The starting design is a nanobody that sits against a largely helical surface of its target, a transcriptional regulatory family protein from Actinomycetes, possibly a single domain of it. All structures and binding outcomes described here come from a prediction model, and none has been measured.

Target sequence: MQAGDLMVDIDAGVAARDGHRLDLTATELRLLAFLLEQRGRIVSAGQILTAVWGYDAYDPNLVQVHISGLRRKLEAHGPRILHTVRGIGYRLQPQRS

Starting nanobody: QVQLVESGGGLVQSGDSLRLSCTASGRLSDFGLVGWYRQAPGKRRELVADIYEDGATNYADSVKGRFTISRDNTKDTVYLQMNSLKPEDTAVYYCNAIGSSDGGEYWGKGTQVTVSS

In silico complex, binder last:
Amino acid sequence: MQAGDLMVDIDAGVAARDGHRLDLTATELRLLAFLLEQRGRIVSAGQILTAVWGYDAYDPNLVQVHISGLRRKLEAHGPRILHTVRGIGYRLQPQRS
Amino acid sequence: QVQLVESGGGLVQSGDSLRLSCTASGRLSDFGLVGWYRQAPGKRRELVADIYEDGATNYADSVKGRFTISRDNTKDTVYLQMNSLKPEDTAVYYCNAIGSSDGGEYWGKGTQVTVSS
């Protein structure tokens, strides 16, 4: 799975930005893969919670913490591409090359 | 006002061990992700290790097998055990935390670790 400066291979457990490998937890990798699948669209915290933690998960703080953790790891290798849309959700917009 | 205070840095020789501590002024359990970054002169600040509240950890490749992160919510403290230290581990080490309810990012002032050959 690749878009812009991002590459994610779930089966290999690998992610990279601009050719630099990202050191992600398994949950962060699933989060990034979901966001990349939905790239350009705003997804709510509830949609993320269900997609990454499953049907009966209900702690929205999991989403907020993991978005912040993932964002800072992405920003080590380029400008911000994981945006918070206040009151609505989150959007991943990979940088065009 | 949450403050993160690092301690345990110093000057050591190659092969030595150090343990860094980061104490939160509030409750550490209010932070869903805590960890350590380091910055050597002329380099970018880089992730060393972090730990989520559920115990999931991540380590930089350069420290895997040598460093261990842990958190103790009863003491409101995050630890970084650094074994087999090398001169390339020389840096200012910063505690970092992400608040569970606000998603806010908090940084300590840093503690110097210097490893001589």
């Amino acid at each position: 799975m690749q878009a812009g400066d991002l590459m994610v291979d779930i089966d290999a457990g690998v992610a990279a930005r601009d050719g630099h490998r990202l050191d992600l937890t398994a949950t962060e990798l699933r989060l990034l893969a979901f966001l990349l699948e939905q790239r350009g669209r705003i997804v709510s915290a509830g949609q993320i919670l269900t997609a990454v933690w499953g049907y009966d998960a209900y702690d929205p703080n999991l989403v907020q913490v993991h978005i912040s953790g993932l964002r800072r790891k992405l920003e080590a290798h380029g400008p911000r591409i994981l945006h918070t849309v206040r009151g609505i959700g989150y959007r991943l917009q990979p940088q065009r090359s | 006002q949450v403050q993160l205070v690092e301690s345990g840095g110093g000057l050591v020789q190659s092969g030595d061990s150090l343990r860094l501590s980061c104490t939160a002024s509030g409750r550490l359990s209010d932070f869903g992700l805590v960890g350590w970054y380091r910055q050597a002169p002329g380099k970018r600040r880089e992730l060393v290790a972090d730990i989520y509240e559920d115990g999931a950890t991540n380590y930089a490749d350069s420290v895997k097998g040598r460093f261990t992160i842990s958190r103790d919510n009863t003491k409101d403290t995050v630890y970084l055990q650094m074994n087999s230290l090398k001169p390339e581990d020389t840096a200012v080490y910063y505690c970092n935390a992400i608040g569970s309810s606000d998603g806010g990012e908090y940084w300590g002032k840093g503690t110097q670790v210097t490893v001589s050959s």

Residues are numbered sequentially along each chain, not by an antibody scheme. In the nanobody's CDR2, Y52 lies against target T25, E28, V65 and H66 and hydrogen bonds to E28, while N58 bonds to the backbone of target D23. D50 forms salt bridges with target R72 and K73, despite being close to the like-charged E28.

In CDR3, I98 rests against target V65, S68 and R72, and S100 meets target N61. S100 and S101 make backbone hydrogen bonds with target Q64, and G103 makes one with target S68. Target R72 is also held by the nanobody's N96, E105 and framework Y37. Elsewhere in the framework, D61 pairs with target R21, although D61 lies near the acidic target D23 and K64 near the basic R21.

Each candidate is built from the parent sequence, the best one found up to that point, and is compared with it. All mutations are in the nanobody, and they carry forward only if the candidate improves on its parent.

The first candidate combines L33Y, I98L and D102E, and is predicted to be strongly damaging. The model cannot place it reliably on the target. L33, in CDR1, only grazes target V65, G69 and R72, so a tyrosine ring may be too large there. Leucine branches farther from the backbone than isoleucine and may fit the surface under I98 less well. D102E lengthens an acid at the fringe, beside target Q64.

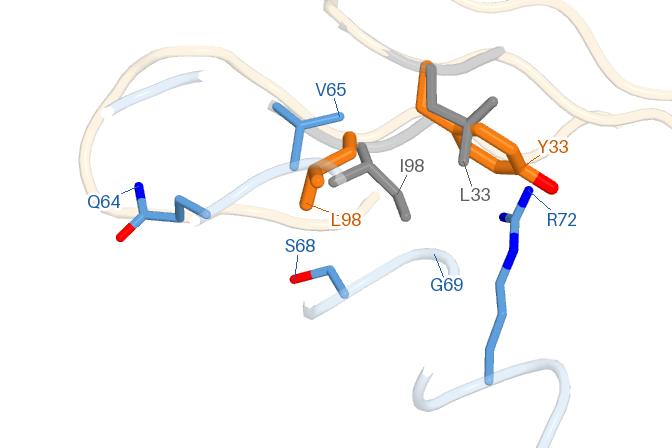
I98L and L33Y laid onto the parent's pose near target V65, S68, G69 and R72, with old side chains gray, new ones orange and target residues blue. Each close-up shows one of several predicted models, with close polar atoms joined by dashes; a bond that most other predictions lack is treated as absent in the text.

The next candidate carries T57N, N96T and D102N, a set predicted to be advantageous. T96 keeps the hydrogen bond to target R72, while positions 57 and 102 remain in slight contact with target T25 and Q64. Framework W107 now lies against R72, whereas the salt bridge from D50 to R72 and the backbone bond from S100 to Q64 disappear. The compact threonine may let the arginine settle against the tryptophan, but no single mutation can be credited. This becomes the parent sequence.

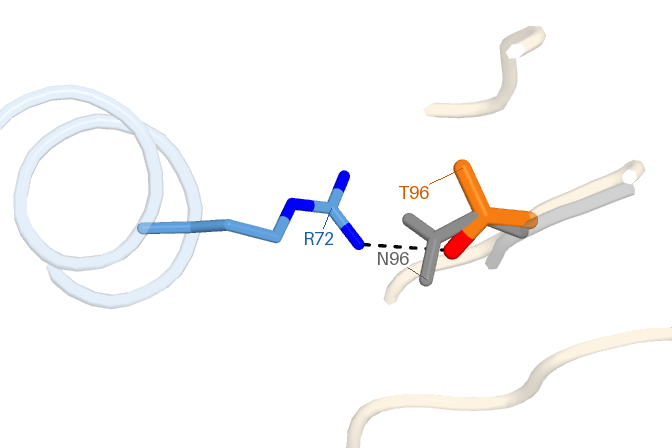
N96T beside target R72.

N58D, T96N and S100A together are predicted to be severely damaging, and leave no dependable binding mode. In the parent, N58 hydrogen bonds to the backbone of target D23, L24 and T25, and also to E28. Aspartate lacks the amide's donor group and would bring negative charge between acidic residues, making it a plausible cause. T96N restores the starting residue beside target R72, and S100A removes a hydroxyl near target N61.

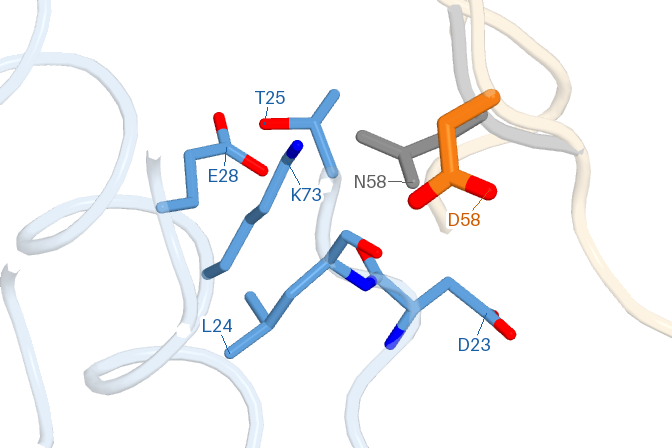
N58D laid onto the parent's pose near target D23, L24, T25, E28 and K73.

For Y52F with Y59M, the change is predicted to be advantageous. F52 keeps the ring's contacts with target T25, E28, V65 and H66 but gives up the hydrogen bond to E28. Position 59 only brushes target D23, before and after. The ring thus seems to matter more than its hydroxyl, whose bond may not repay the cost of shedding water, although M59 could also contribute. Both mutations enter the parent sequence.

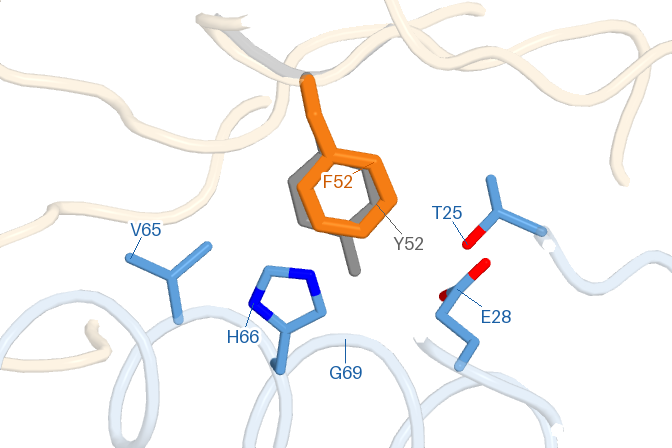
Y52F among target T25, E28, V65, H66 and G69.

A candidate with F52E, N58D and S100R is predicted to be highly damaging. No credible complex emerges. The aromatic contact at 52 and the amide at 58 both give way to carboxylates that would face target E28, so repulsion is a likely contributor. R100 also puts a long, charged side chain where serine meets target N61.

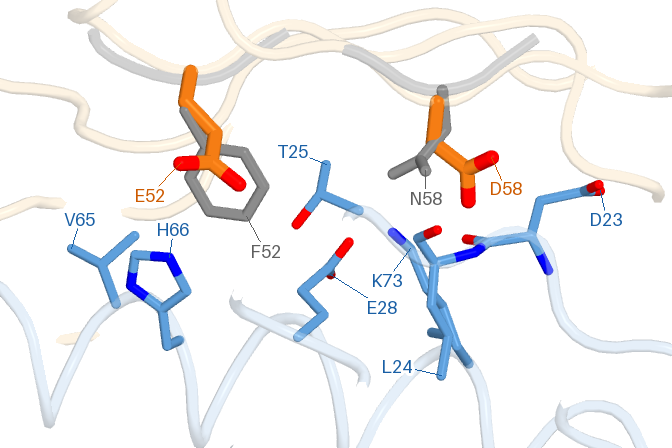
F52E and N58D laid onto the parent's pose near target D23, T25, E28, V65 and H66.

Pairing D50E with G103R is predicted to be very damaging, with the nanobody's position left uncertain. D50 reaches target K73 while sitting close to E28, and an extra methylene could upset this balance of attraction and repulsion. G103 bonds to target S68 through its backbone, an approach that may depend on having no side chain.

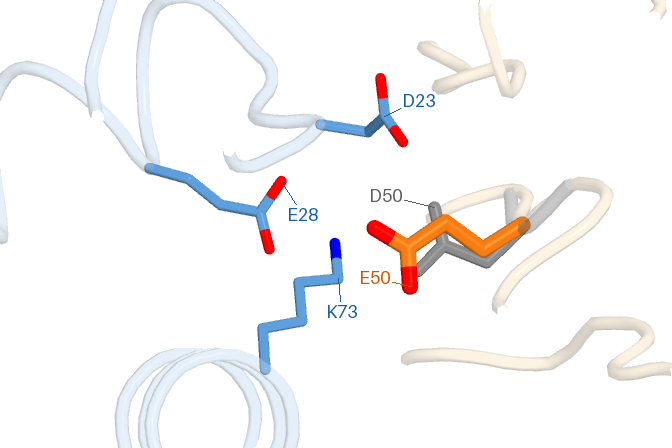
D50E laid onto the parent's pose near target D23, E28 and K73.

G32R, N58K and G103L are introduced next, and the result is predicted to be strongly damaging. The model finds no convincing placement. Lysine at 58 might seem to suit the acidic target D23 and E28, but it is probably too long to reproduce asparagine's bonds to the target backbone. The other mutations add bulk where glycines approach target V65 and S68.

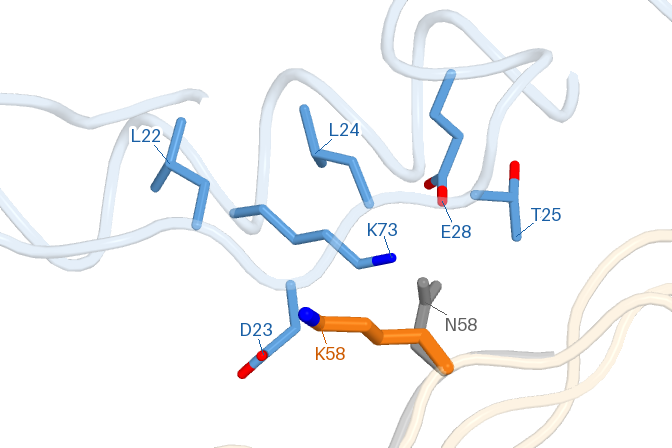
N58K laid onto the parent's pose near target D23, L24, T25 and E28.

The combination of F52L, T96N and E105R is predicted to be severely damaging, again without a reliable pose. E105 lies along target R72 and forms a salt bridge with it, so arginine here would turn attraction into repulsion. T96, which in this parent both touches and bonds to R72, changes at the same time. L52 stays hydrophobic but lacks the flat face presented to target V65 and H66.

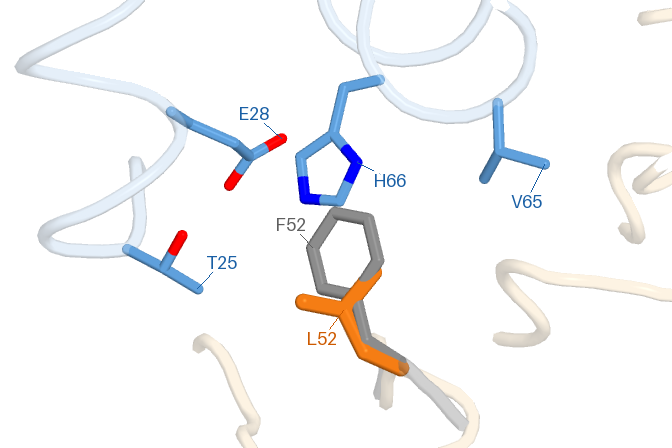
F52L laid onto the parent's pose near target T25, E28, V65 and H66.

With L33I, F52Y and N57G, the outcome is predicted to be highly damaging. A complex still forms in the model. I33 makes firmer contact with target V65, and position 57 stays at the edge of target T25. Y52 regains its hydrogen bond to target E28 but loses contact with V65, and N58 loses its own bond to E28. The restored bond appears to be a poor trade, even though K64 no longer sits close to the like-charged target R21.

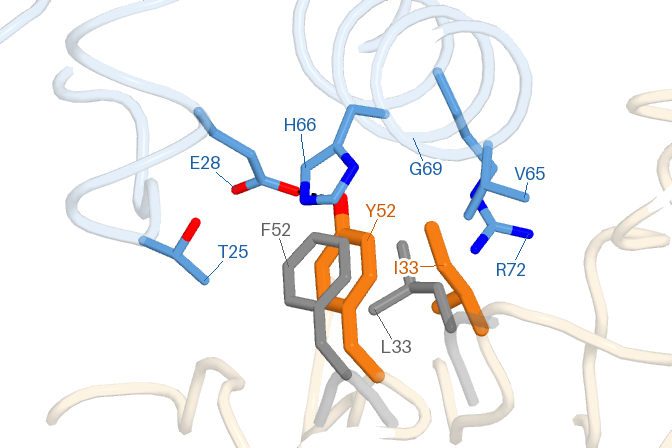
F52Y and L33I near target T25, E28, V65, H66, G69 and R72.

D50N with S100N is predicted to be very damaging, and yields no trustworthy arrangement. Neutralizing D50 would relieve its repulsion with target E28, but it also removes the salt bridge to target K73, which may matter more. Alternatively, the larger N100 may fit poorly against target N61.

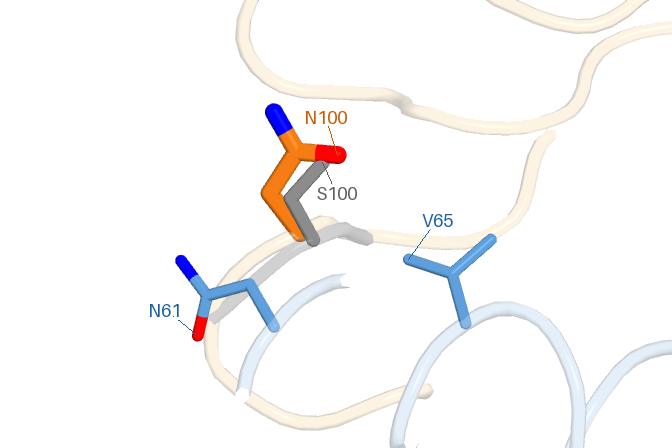
S100N laid onto the parent's pose near target N61 and V65.

Another candidate joins F52I to G103W and is predicted to be strongly damaging. Its docking is unresolved. Isoleucine probably cannot cover target T25, E28, V65 and H66 as a ring does, and tryptophan could crowd the backbone bond between position 103 and target S68.

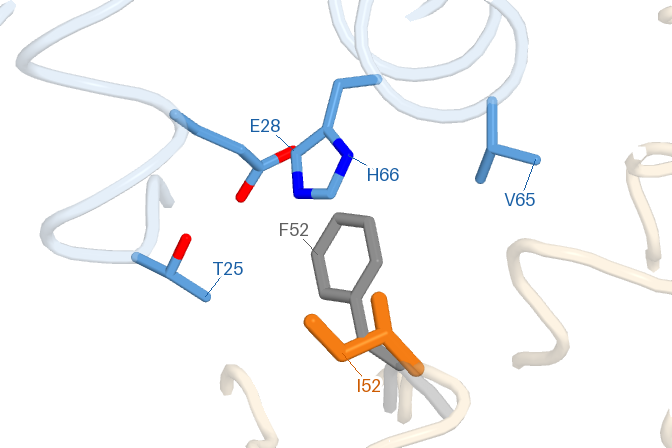
F52I laid onto the parent's pose near target T25, E28, V65 and H66.

L33Y and S100R, taken together, are predicted to be severely damaging. The model settles on no clear pose. Both enlarge residues that lie near the target, L33 by its V65, G69 and R72, and S100 by its N61. Crowding is a reasonable inference, and each mutation has already appeared in another poorly performing candidate.

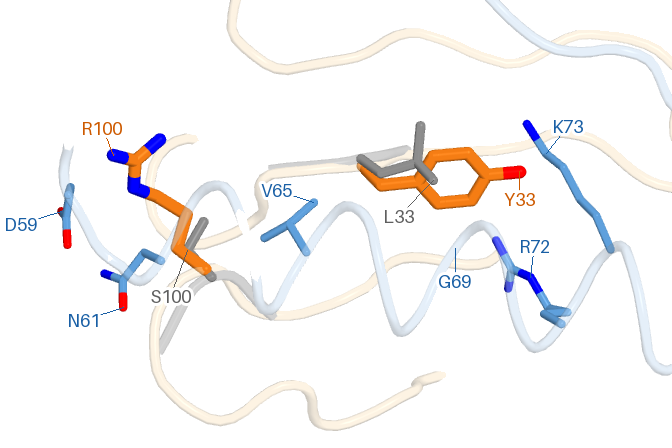
L33Y and S100R laid onto the parent's pose near target N61, V65, G69 and R72.

The set S100L, S101T and E105D is predicted to be highly damaging, with no well-supported complex. Aspartate keeps the charge of E105 but may be too short to lie along target R72 and pair with it. Branched side chains at 100 and 101 could also disturb the stretch of CDR3 that meets target N61 and Q64.

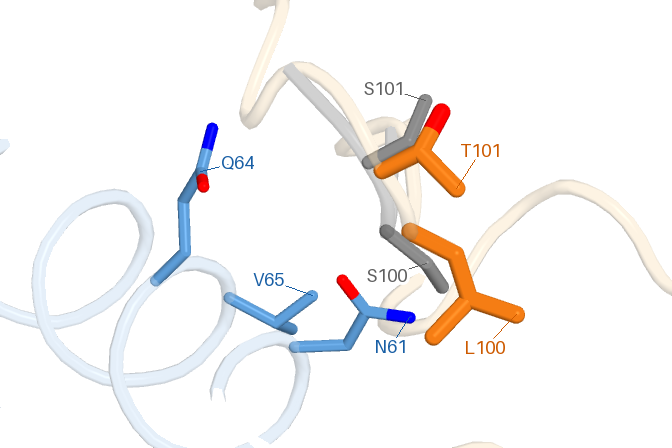
S100L and S101T near target N61, Q64 and V65.

A candidate bearing N58D, G99L and N102D is predicted to be very damaging. It too lacks a reliable placement. Aspartate again takes away the amide that bonds to the target's D23 to T25 backbone and to E28. G99L adds bulk close to target V65, while N102D returns the starting charge to a marginal contact with target Q64.

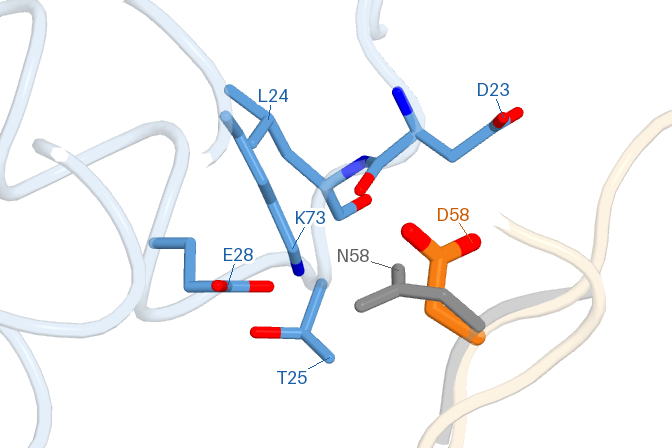
N58D laid onto the parent's pose beside target D23, L24, T25, E28 and K73.

S101I plus N102S is predicted to be strongly damaging, and the binding mode becomes uncertain. The parent's contacts explain little here, since S101 bonds to target Q64 through its backbone and N102 hardly reaches it. A change in loop shape caused by the β-branched isoleucine is one possibility.

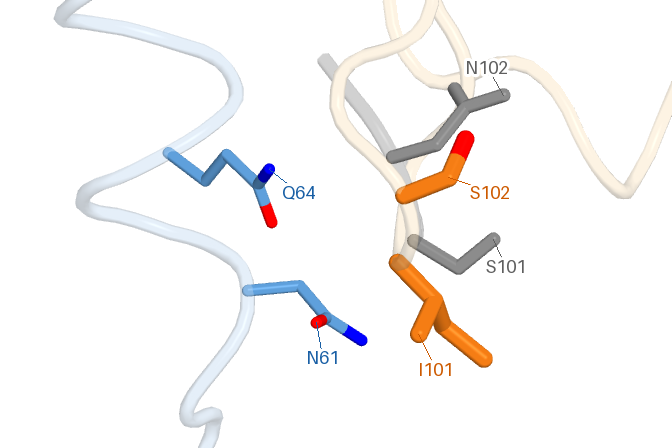
S101I and N102S near target N61 and Q64.

When F52Y is combined with I98L, the effect is predicted to be severely damaging. The modelled complex persists, but both residues lose contact with target V65. Y52 bonds to target E28, while N58 loses its bonds to E28 and to the backbone of target L24 and T25. This echoes the earlier F52Y candidate and suggests that the hydroxyl can unsettle N58. That is not inevitable, because Y52 and these bonds coexisted in an earlier parent.

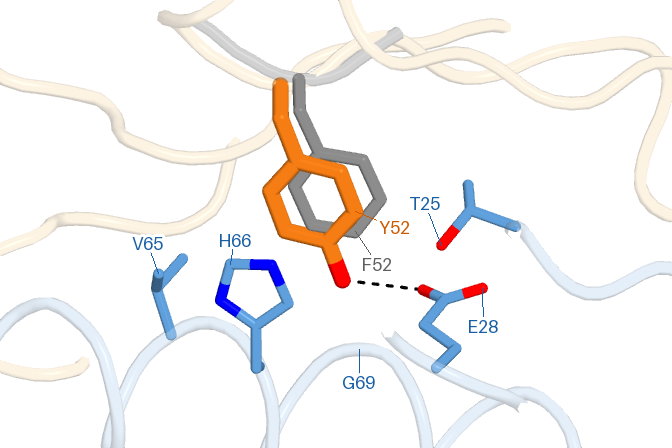
F52Y near target T25, E28, V65, H66 and G69.

N57S with S101F is predicted to be highly damaging. F101 keeps the backbone bond to target Q64 and adds contact with target N61, G103 gains a backbone bond to Q64, and position 57 still only skims target T25. These contacts do not explain the outcome, and they show that a busier interface need not be predicted to bind better.

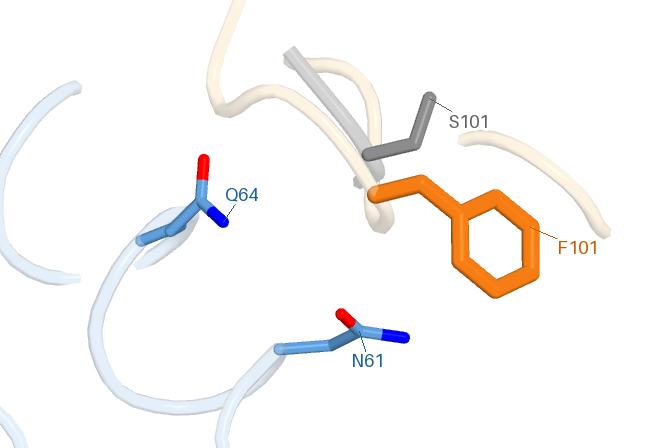
S101F near target N61 and Q64.

The mutations F52E, A56D and I98V are jointly predicted to be very damaging. The nanobody finds no dependable position. E52 replaces the ring with an acid beside target E28, and D56 adds another near target T25. Valine shortens the side chain that spans target V65, S68 and R72, so both hydrophobic contact and charge matching probably suffer.

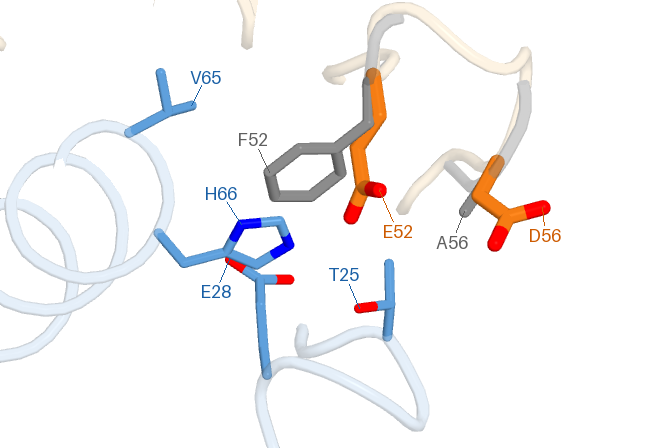
F52E and A56D laid onto the parent's pose near target T25, E28, V65 and H66.

M59Y together with S100E is predicted to be strongly damaging, leaving the pose in doubt. Tyrosine at 59, on the margin by target D23, was compatible with a modelled complex in earlier parents. Suspicion therefore falls more on glutamate, which is longer than serine and brings a charge to the contact with target N61.

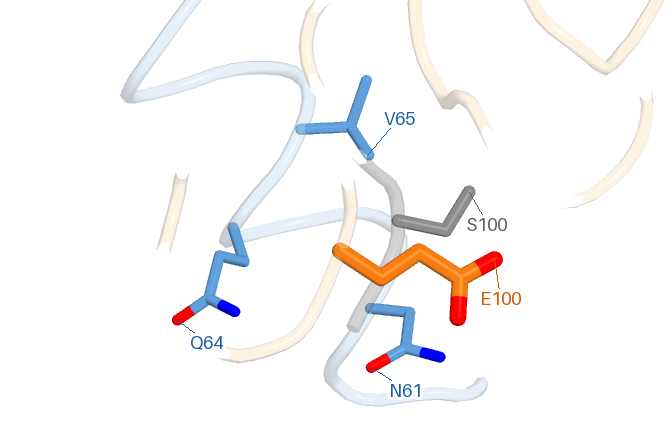
S100E laid onto the parent's pose near target N61, Q64 and V65.

The best design overall carries Y52F, T57N, Y59M, N96T and D102N. It is predicted to bind far better than the starting nanobody, and its interface is modelled with confidence.

Final nanobody: QVQLVESGGGLVQSGDSLRLSCTASGRLSDFGLVGWYRQAPGKRRELVADIFEDGANNMADSVKGRFTISRDNTKDTVYLQMNSLKPEDTAVYYCTAIGSSNGGEYWGKGTQVTVSS

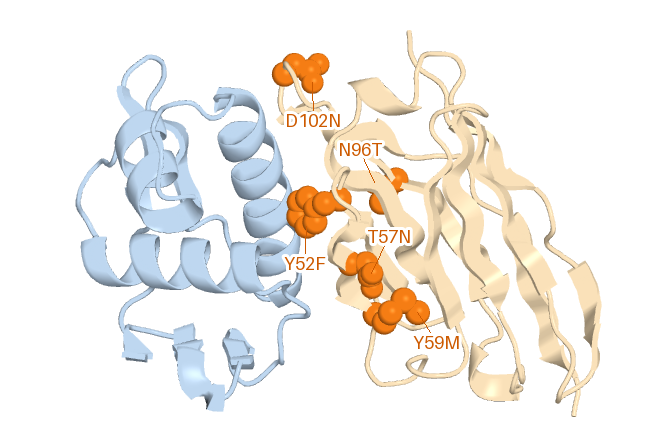
The whole final complex, with the target pale blue, the nanobody pale orange and side chains that differ from the start shown as orange spheres.

Because every candidate changes several residues, the preferences at individual positions remain inferences. In CDR2, the predictions favor a plain aromatic ring at 52 over target T25, E28, V65 and H66, a neutral amide at 58 to bond with E28 and the target's D23 to T25 backbone, and a short acid at 50 facing target K73. Around target R72 they favor Y37, W107, a compact hydrogen-bonding T96 and the full reach of E105. Isoleucine at 98 supplies hydrophobic contact with target V65, S68 and R72. Serines at 100 and 101 and glycine at 103 suit the close approach to target N61, Q64 and S68, and framework D61 retains its salt bridge to target R21.

The predictions disfavor new acids near target D23 and E28, a charge of either sign at 58, a positive charge facing target R72, and bulk at 33 or in the small residues of CDR3. Even conservative swaps, such as isoleucine to leucine or glutamate to aspartate, appear in candidates predicted to be strongly damaging. What the predictions favor for this target is an exact fit of side-chain length and shape, with no assurance that an added hydrogen bond or contact will help.